Designing a nanobody against bacterial NAD+ synthetase

An asparagine offers its amide for hydrogen bonding near the end of a largely hydrophobic loop in bacterial NH3-dependent NAD+ synthetase. That loop and the nearby helices form the core of the site this nanobody targets. All structures and binding effects here are computed estimates that experiments would have to confirm.

Target sequence: MRDRAREAGARGGVFGLSGGLDSALVLALAKKAYGRECLALIMPCHSLQEDVDDALDLARLFDCPYRVVDLGPAYDALLASFRDAGVPRVSESSLAEANLKPRLRMATWYYYASLMNYLVVGCSNRDELYVGYTTKHGDSGVDIMPLANLTKAEVKRMAAFLGVPERIVERVPSAGLWKGQTDEEEMGITYRDLDSYLLGQPVSDEAREKIERRHRNSEHKRRMPPVPDKF

Starting nanobody: QVQLQESGGGLVQPGGSLRLSCAASGRTSGMQTVSWFRQAPGKEREFVAVALLVLGLTFYADSVQGRFTVSRDDAKNTVYLQMNSLKPEDTAVYYCAINVRPGPGVFETYWGQGTQVTVSS

In silico complex, binder last:
């Protein structure tokens, strides 16, 4: 009953389109499910122009309605406000600043979801969720996660089948946080090893330890916030 | 907590059919996907099919496209995998998995224990 009430009240789907593989697959799936009742949001935040151009190409290829929302100015304004209020002197502020970008995108896609009465469609896959390679309340702040049970290899296969261009399917995975950034360098884990681990295949002791440590350390990203036991 | 029970496996001749069931019990509100995987002896677990429940789409591995069909019975919280035109290559333990989001920011995946399918003349 509750799920049908939500479905009956939602007209379509809205999602972020980054120019990367996972969002391209979501574009293909959402277009197939919702037809004209989908909205791709291309939300550069000091992003590489190549990624923006790829996102535009994808939206046009799948004939999906889209909007380009440049979040760079909003991001800069927020950082200026934080600096004016005082920022603790720490050597690791770059991660906090990087994580602000997915959170601004999350706020944006929920603004459009509310206006359009659409569900927010997330792009996270099984690999990312298992090791917590997500921004809490950022890219995980969505209504549905159609890729959640799929490994990276399976995402690649589905995307290719649905017509995502090879240059995007075969690109080295990147969050686009800075020039030269790759997922595998940032995680210290290859998707090949992570897929193998998730599929029950042997991996080196080093890879297993890294995977299991990241899984343990990110459990809070996969759970409800704790509640008191006094009820 | 969600529990999954697969059933319907067995021995069948090539060209035959089987229907696998994945019955879900417990706190199943917020189910988003139901997936089928299989694992043959000495091989990696491979994707077979996924039903994207909210999107209303199904997707199949190339090796089973046109032969396997996913369906469901919402009244029984059960998902089916209809396997037709079975081949010896389809021999494996078949697993179902579900993705549940009971609330904002919460993701949980549950796996069944598997059911054996053997295709042999």
């Amino acid at each position: 009953m509750r799920d049908r009430a939500r479905e009956a009240g939602a007209r379509g789907g809205v999602f972020g389109l980054s120019g990367g593989l996972d969002s391209a697959l979501v574009l293909a799936l959402a277009k197939k499910a919702y037809g004209r009742e989908c909205l791709a949001l291309i939300m550069p935040c000091h992003s590489l122009q190549e990624d923006v151009d790829d996102a535009l190409d994808l939206a046009r290829l799948f004939d999906c309605p889209y909007r380009v929302v440049d979040l760079g100015p909003a991001y800069d304004a927020l950082l200026a406000s934080f600096r004016d209020a005082g920022v603790p002197r720490v050597s690791e502020s770059s991660l906090a600043e990087a994580n602000l970008k997915p959170r601004l995108r999350m706020a944006t896609w929920y603004y459009y979801a509310s206006l359009m009465n659409y569900l927010v469609v997330g792009c996270s896959n099984r690999d990312e969720l298992y090791v917590g390679y997500t921004t809490k309340h950022g890219d995980s702040g969505v209504d549905i996660m159609p890729l959640a049970n799929l490994t990276k290899a399976e995402v690649k296969r589905m995307a290719a089948f649905l017509g995502v261009p090879e240059r995007i399917v075969e690109r080295v995975p990147s969050a686009g946080l800075w020039k030269g950034q790759t997922d595998e360098e940032e995680m210290g884990i290859t998707y090949r090893d992570l897929d193998s681990y998730l599929l029950g295949q042997p991996v080196s002791d080093e890879a297993r330890e890294k995977i299991e440590r990241r899984h343990r350390n990110s459990e809070h990203k996969r759970r409800m916030p704790p509640v008191p036991d006094k009820f | 907590q969600v529990q999954l029970q697969e059933s319907g496996g067995g021995l069948v001749q090539p060209g035959g059919s089987l229907r696998l069931s994945c019955a879900a019990s417990g706190r199943t509100s917020g189910m988003q996907t139901v997936s089928w995987f299989r694992q043959a002896p000495g091989k990696e677990r491979e994707f077979v099919a996924v039903a994207l429940l909210v999107l209303g789409l199904t997707f199949y591995a190339d090796s089973v496209q046109g032969r396997f069909t996913v369906s469901r019975d919402d009244a029984k919280n059960t998902v089916y995998l209809q396997m037709n035109s079975l081949k010896p290559e389809d021999t494996a333990v078949y697993y179902c998995a579900i993705n549940v989001r009971p609330g904002p920011g919460v993701f949980e995946t549950y796996w069944g224990q598997g059911t054996q399918v053997t295709v042999s003349s």

Residues are numbered sequentially along each chain, not by an antibody scheme. Every mutation is in the nanobody, and each variant is compared with the parent sequence, the best design up to that point.

What does Phe59Ile do in CDR2, where the phenylalanine rests against target Met158? Computed binding stays about level, and the parent sequence is kept. Isoleucine meets target Leu29 and Lys32 instead, while nanobody Phe47 takes over Met158, so the gains and losses may cancel.

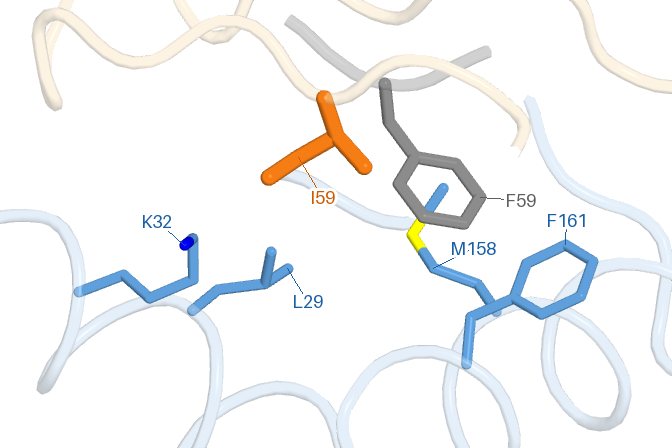
Phe59Ile, with the old side chain gray, the new one orange, and target Leu29, Lys32, Met158 and Phe161 blue. The close-ups each come from a single predicted structure, whose polar contacts are dashed; the text goes by what most predictions agree on, which may be fewer bonds.

What about Leu52Trp with Ile98Val? The CDR2 leucine contacts target Leu29 and Pro146, and the CDR3 isoleucine grazes target Asn149. The pair is predicted to strengthen binding and is carried forward. Tryptophan keeps both contacts, reaches target Met158 and hydrogen-bonds to the Pro146 backbone, while valine remains marginal. A large ring with a hydrogen-bond donor plausibly suits this spot, though neither mutation is tested alone.

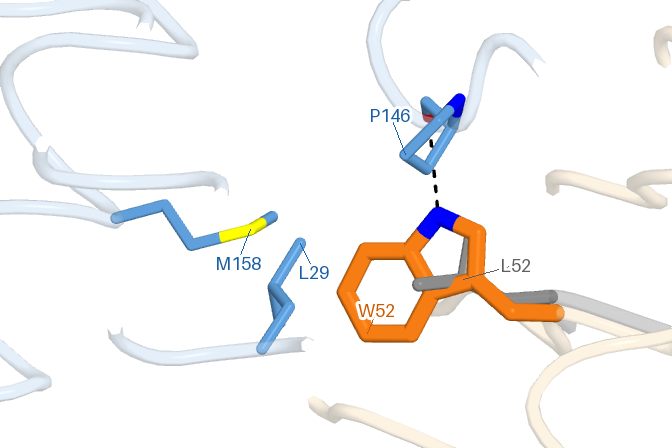
Leu52Trp beside target Leu29, Pro146 and Met158.

How does CDR3 respond to Gly103Tyr and Gly105Ser? The first glycine brushes target Met224, and the second skims target Ser140, Val142 and Lys221. This variant ranks lower and is dropped. Tyrosine lies against Met224 and serine just reaches target Pro225, but neighbouring nanobody residues lose packing with target Asp143 and Arg222, suggesting an unhelpful shift of the loop.

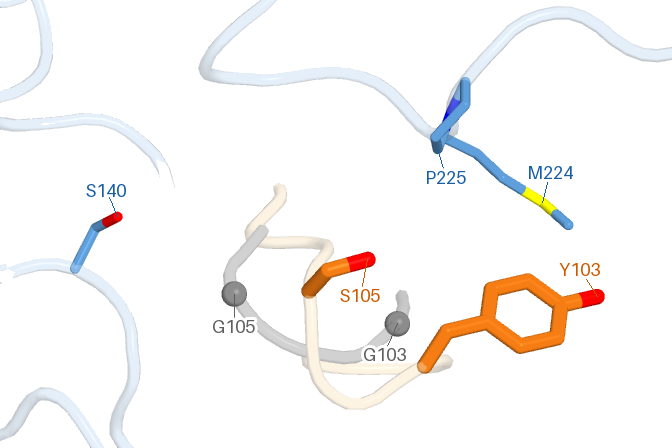
Gly103Tyr and Gly105Ser with target Ser140, Met224 and Pro225.

What follows from Leu55Met and Arg101Lys? The CDR2 leucine sits among target Ala33, Tyr34, Ile144 and Pro146, while the CDR3 arginine touches target Asp143 and hydrogen-bonds to its backbone. Together the mutations are expected to enhance affinity, and both join the parent sequence. Methionine adds target Leu29 and Ala30, whereas lysine keeps the contact but loses the hydrogen bond. The flexible methionine may fill this hydrophobic patch better, but its share is not isolated.

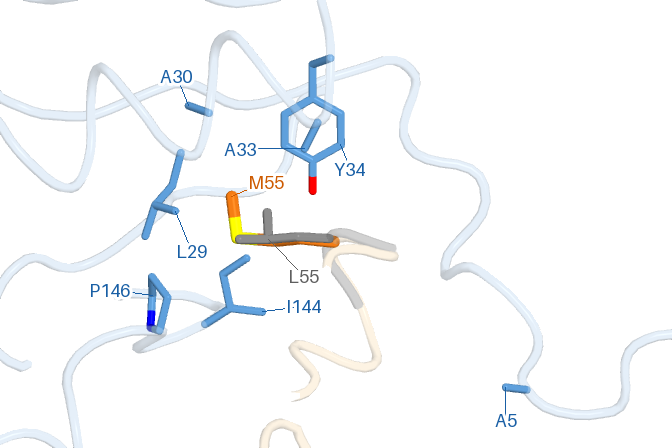
Leu55Met among target Leu29, Ala30, Ala33, Tyr34, Ile144 and Pro146.

How does Val54Tyr fare with Phe107Ile? The CDR2 valine touches target Ile144, and the CDR3 phenylalanine lies along target Val142 through Met145. Predicted affinity hardly moves, so neither is kept. Tyrosine adds target Arg4 and Leu119, plus a backbone hydrogen bond to target Tyr34. Isoleucine holds Met145 but trades the rest of that stretch for target Leu129 and Ala148, perhaps offsetting any gain.

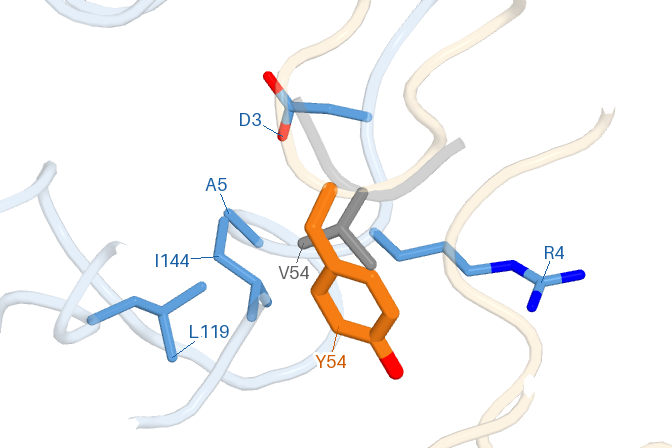
Val54Tyr near target Arg4, Leu119 and Ile144.

What happens with Val50Tyr and Val106Tyr? The first valine, in CDR2, scarcely reaches target Met158, and the second, in CDR3, leans on target Arg223 and Met224. By the model, the variant is far less likely to bind, and it is discarded. Its placement is too uncertain to assign contacts. One or both rings may be too bulky.

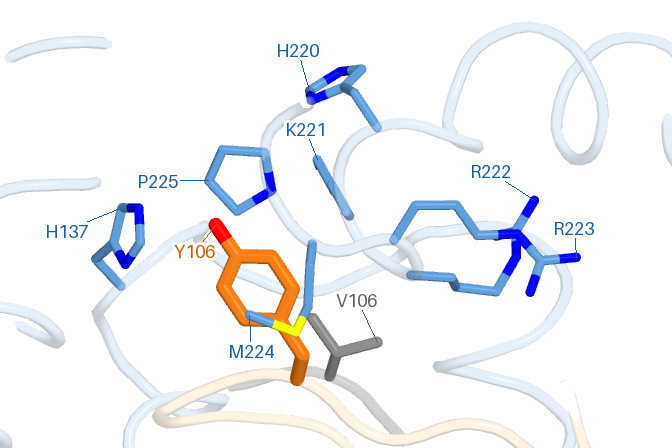
Val106Tyr with target His137 and His220 through Pro225.

Does Thr109Ser matter, given that this CDR3 threonine hydrogen-bonds to target Asn149? Computed binding goes up, and the serine is retained. It makes the same bond without the methyl group, while some contacts elsewhere disappear, including the bond from nanobody Ser35 to Asn149. The contacts do not explain the gain.

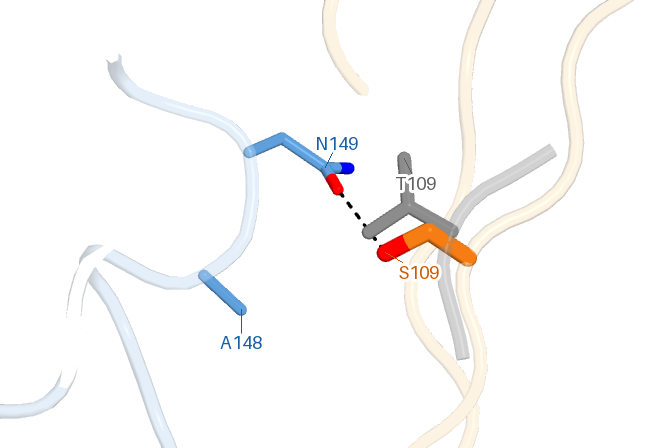
Thr109Ser beside target Ala148 and Asn149.

What is the effect of Phe59Pro with Pro102Lys? The phenylalanine now covers target Met158, Phe161 and Leu162, while the CDR3 proline has no lasting partner. The pair is predicted to weaken binding greatly and is rejected. The new proline loses touch with that helix, and lysine only grazes target Met224. Since isoleucine is tolerated at position 59 in the starting design, lost hydrophobic packing or a distorted backbone is a likelier cause than loss of the ring itself, though lysine may contribute.

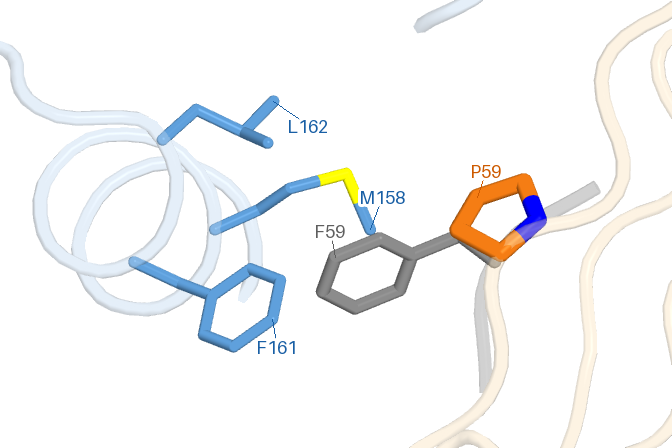
Phe59Pro facing target Met158, Phe161 and Leu162.

What if the mutations are Gly103Ser and Gly105Asp, where the glycines lightly touch target Met224 and Ser140, respectively? The variant ranks about the same, leaving the parent sequence in place. Serine finds no steady partner, and aspartate hydrogen-bonds to target His137, possibly compensating as nanobody Phe107 leaves target Val142 through Ile144. Neither glycine appears indispensable.

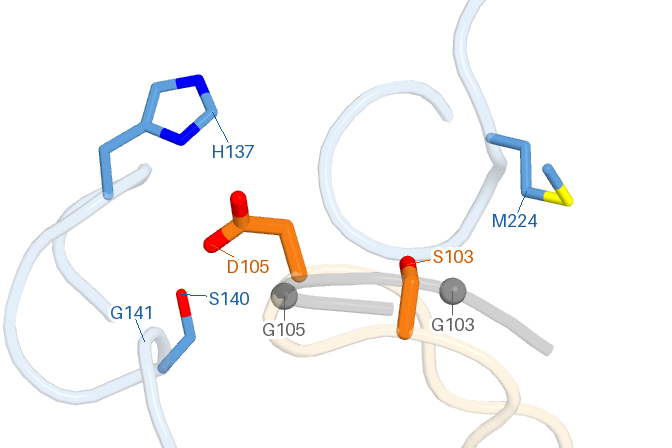
Gly103Ser and Gly105Asp with target His137, Ser140, Gly141 and Met224.

How do Val98Asn and Lys101His affect CDR3? The valine skims target Asn149, and the lysine rests on target Asp143. The pair is expected to reduce affinity and is not adopted. Asparagine stays marginal, while histidine keeps Asp143 and hydrogen-bonds to the backbone of target Val142. Nanobody Phe59 loses target Leu162, but the cost may also lie in added polarity at position 98 or reduced positive charge at 101.

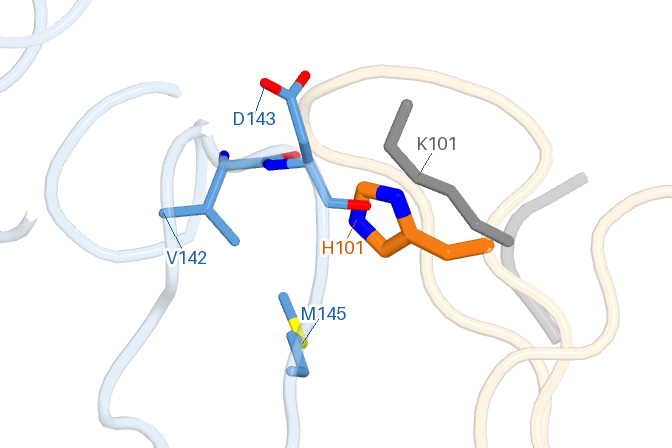
Lys101His beside target Val142, Asp143 and Met145.

What does Leu57Asp do in CDR2, where the leucine nestles against target Leu29, Lys32 and Ala33? Computed binding goes down sharply, so leucine stays. Aspartate forms a salt bridge with Lys32 but gives up the packing, and nanobody Met55 loses target Ala30. The charge pair probably cannot repay the lost hydrophobic contact and the cost of stripping water from a carboxylate.

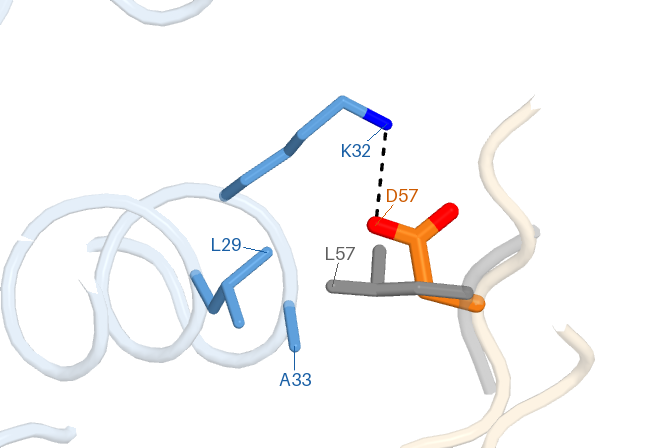
Leu57Asp with target Leu29, Lys32 and Ala33.

What comes of Gln32Asn with Ala97Leu? The CDR1 glutamine lies on target Ile144 and hydrogen-bonds to the backbone of target Asp143 and Met145, while the CDR3 alanine brushes target Asn149. The model finds this variant less likely to bind, and it is set aside. Leucine gains contact with target Arg126 and Asn149, including a backbone hydrogen bond to the latter, but asparagine loses both of glutamine's bonds. It is probably too short, although leucine's bulk could also be responsible.

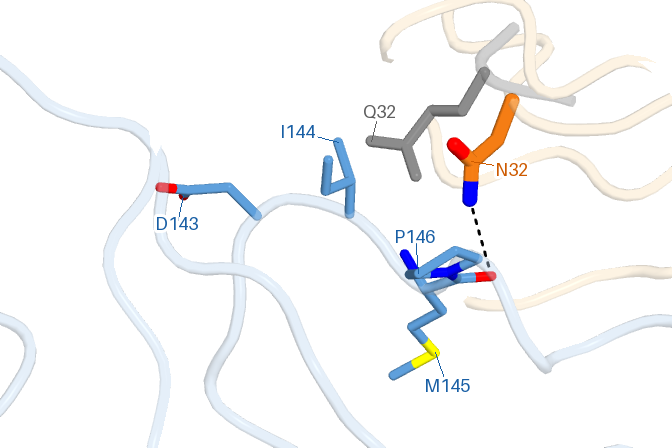
Gln32Asn along target Asp143 through Pro146.

How about Asn99Leu and Pro102Ile in CDR3? The asparagine contacts target Ala148, and the proline has no stable contact. This variant ranks higher and becomes the parent sequence. Leucine adds target Met145, isoleucine and nanobody Pro104 meet target Met224, and nanobody Lys101 forms a salt bridge with target Asp143. Nonpolar side chains plausibly suit these methionines, but the credit belongs to the pair.

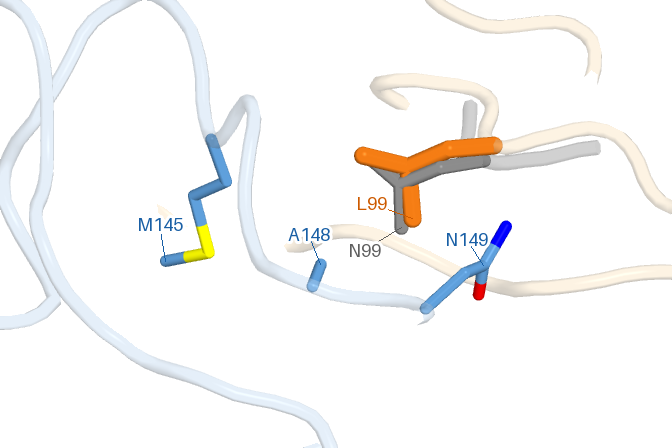
Asn99Leu near target Met145, Ala148 and Asn149.

What do Gly56Ser and Ala97Gly change? The CDR2 glycine has no regular partner, and the alanine only just meets target Asn149. Predicted binding is essentially unchanged, and neither mutation is kept. Serine hydrogen-bonds to target Arg6, while the new glycine remains peripheral. A bond at the site's edge may add little because water competes for it.

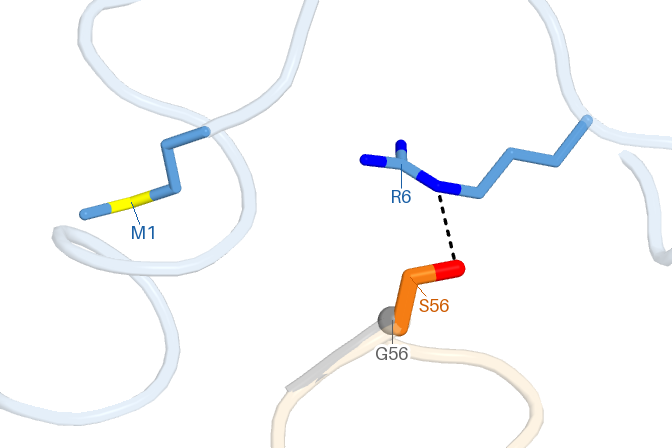
Gly56Ser with target Met1 and Arg6.

The best design overall combines Leu52Trp, Leu55Met, Ile98Val, Asn99Leu, Arg101Lys, Pro102Ile and Thr109Ser. It ranks far higher than the starting nanobody, and its interface is predicted with confidence.

Final sequence: QVQLQESGGGLVQPGGSLRLSCAASGRTSGMQTVSWFRQAPGKEREFVAVAWLVMGLTFYADSVQGRFTVSRDDAKNTVYLQMNSLKPEDTAVYYCAVLVKIGPGVFESYWGQGTQVTVSS

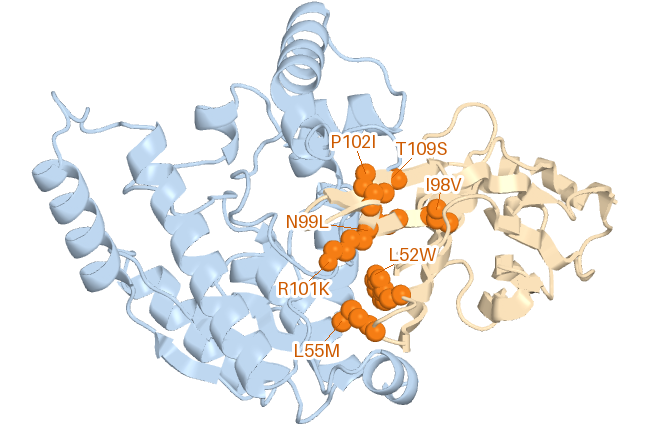
The final complex, with the target pale blue, the nanobody pale orange and side chains that differ from the start as orange spheres.

Against this target, the predictions favor a hydrophobic CDR2. Nanobody Trp52, Met55, Leu57 and Phe59 cover the target helices bearing Leu29 and Met158, along with target Ile144 and Pro146. In CDR3 they favor nonpolar Leu99 and Phe107 around target Met145, and Ile102 and Val106 against target Met224. The preferred polar partners are a long amide at nanobody position 32 for the target backbone, lysine at 101 for target Asp143, and a small hydroxyl side chain at 109 for target Asn149.

The predictions argue against aspartate at nanobody position 57, even with its salt bridge. From paired mutations, they strongly disfavor tyrosines at 50 and 106, and proline at 59 with lysine at 102. They also disfavor a shorter amide at 32 with leucine at 97, asparagine at 98 with histidine at 101, and tyrosine at 103 with serine at 105. Throughout, they favor preserving the central hydrophobic packing over adding polar contacts at the rim.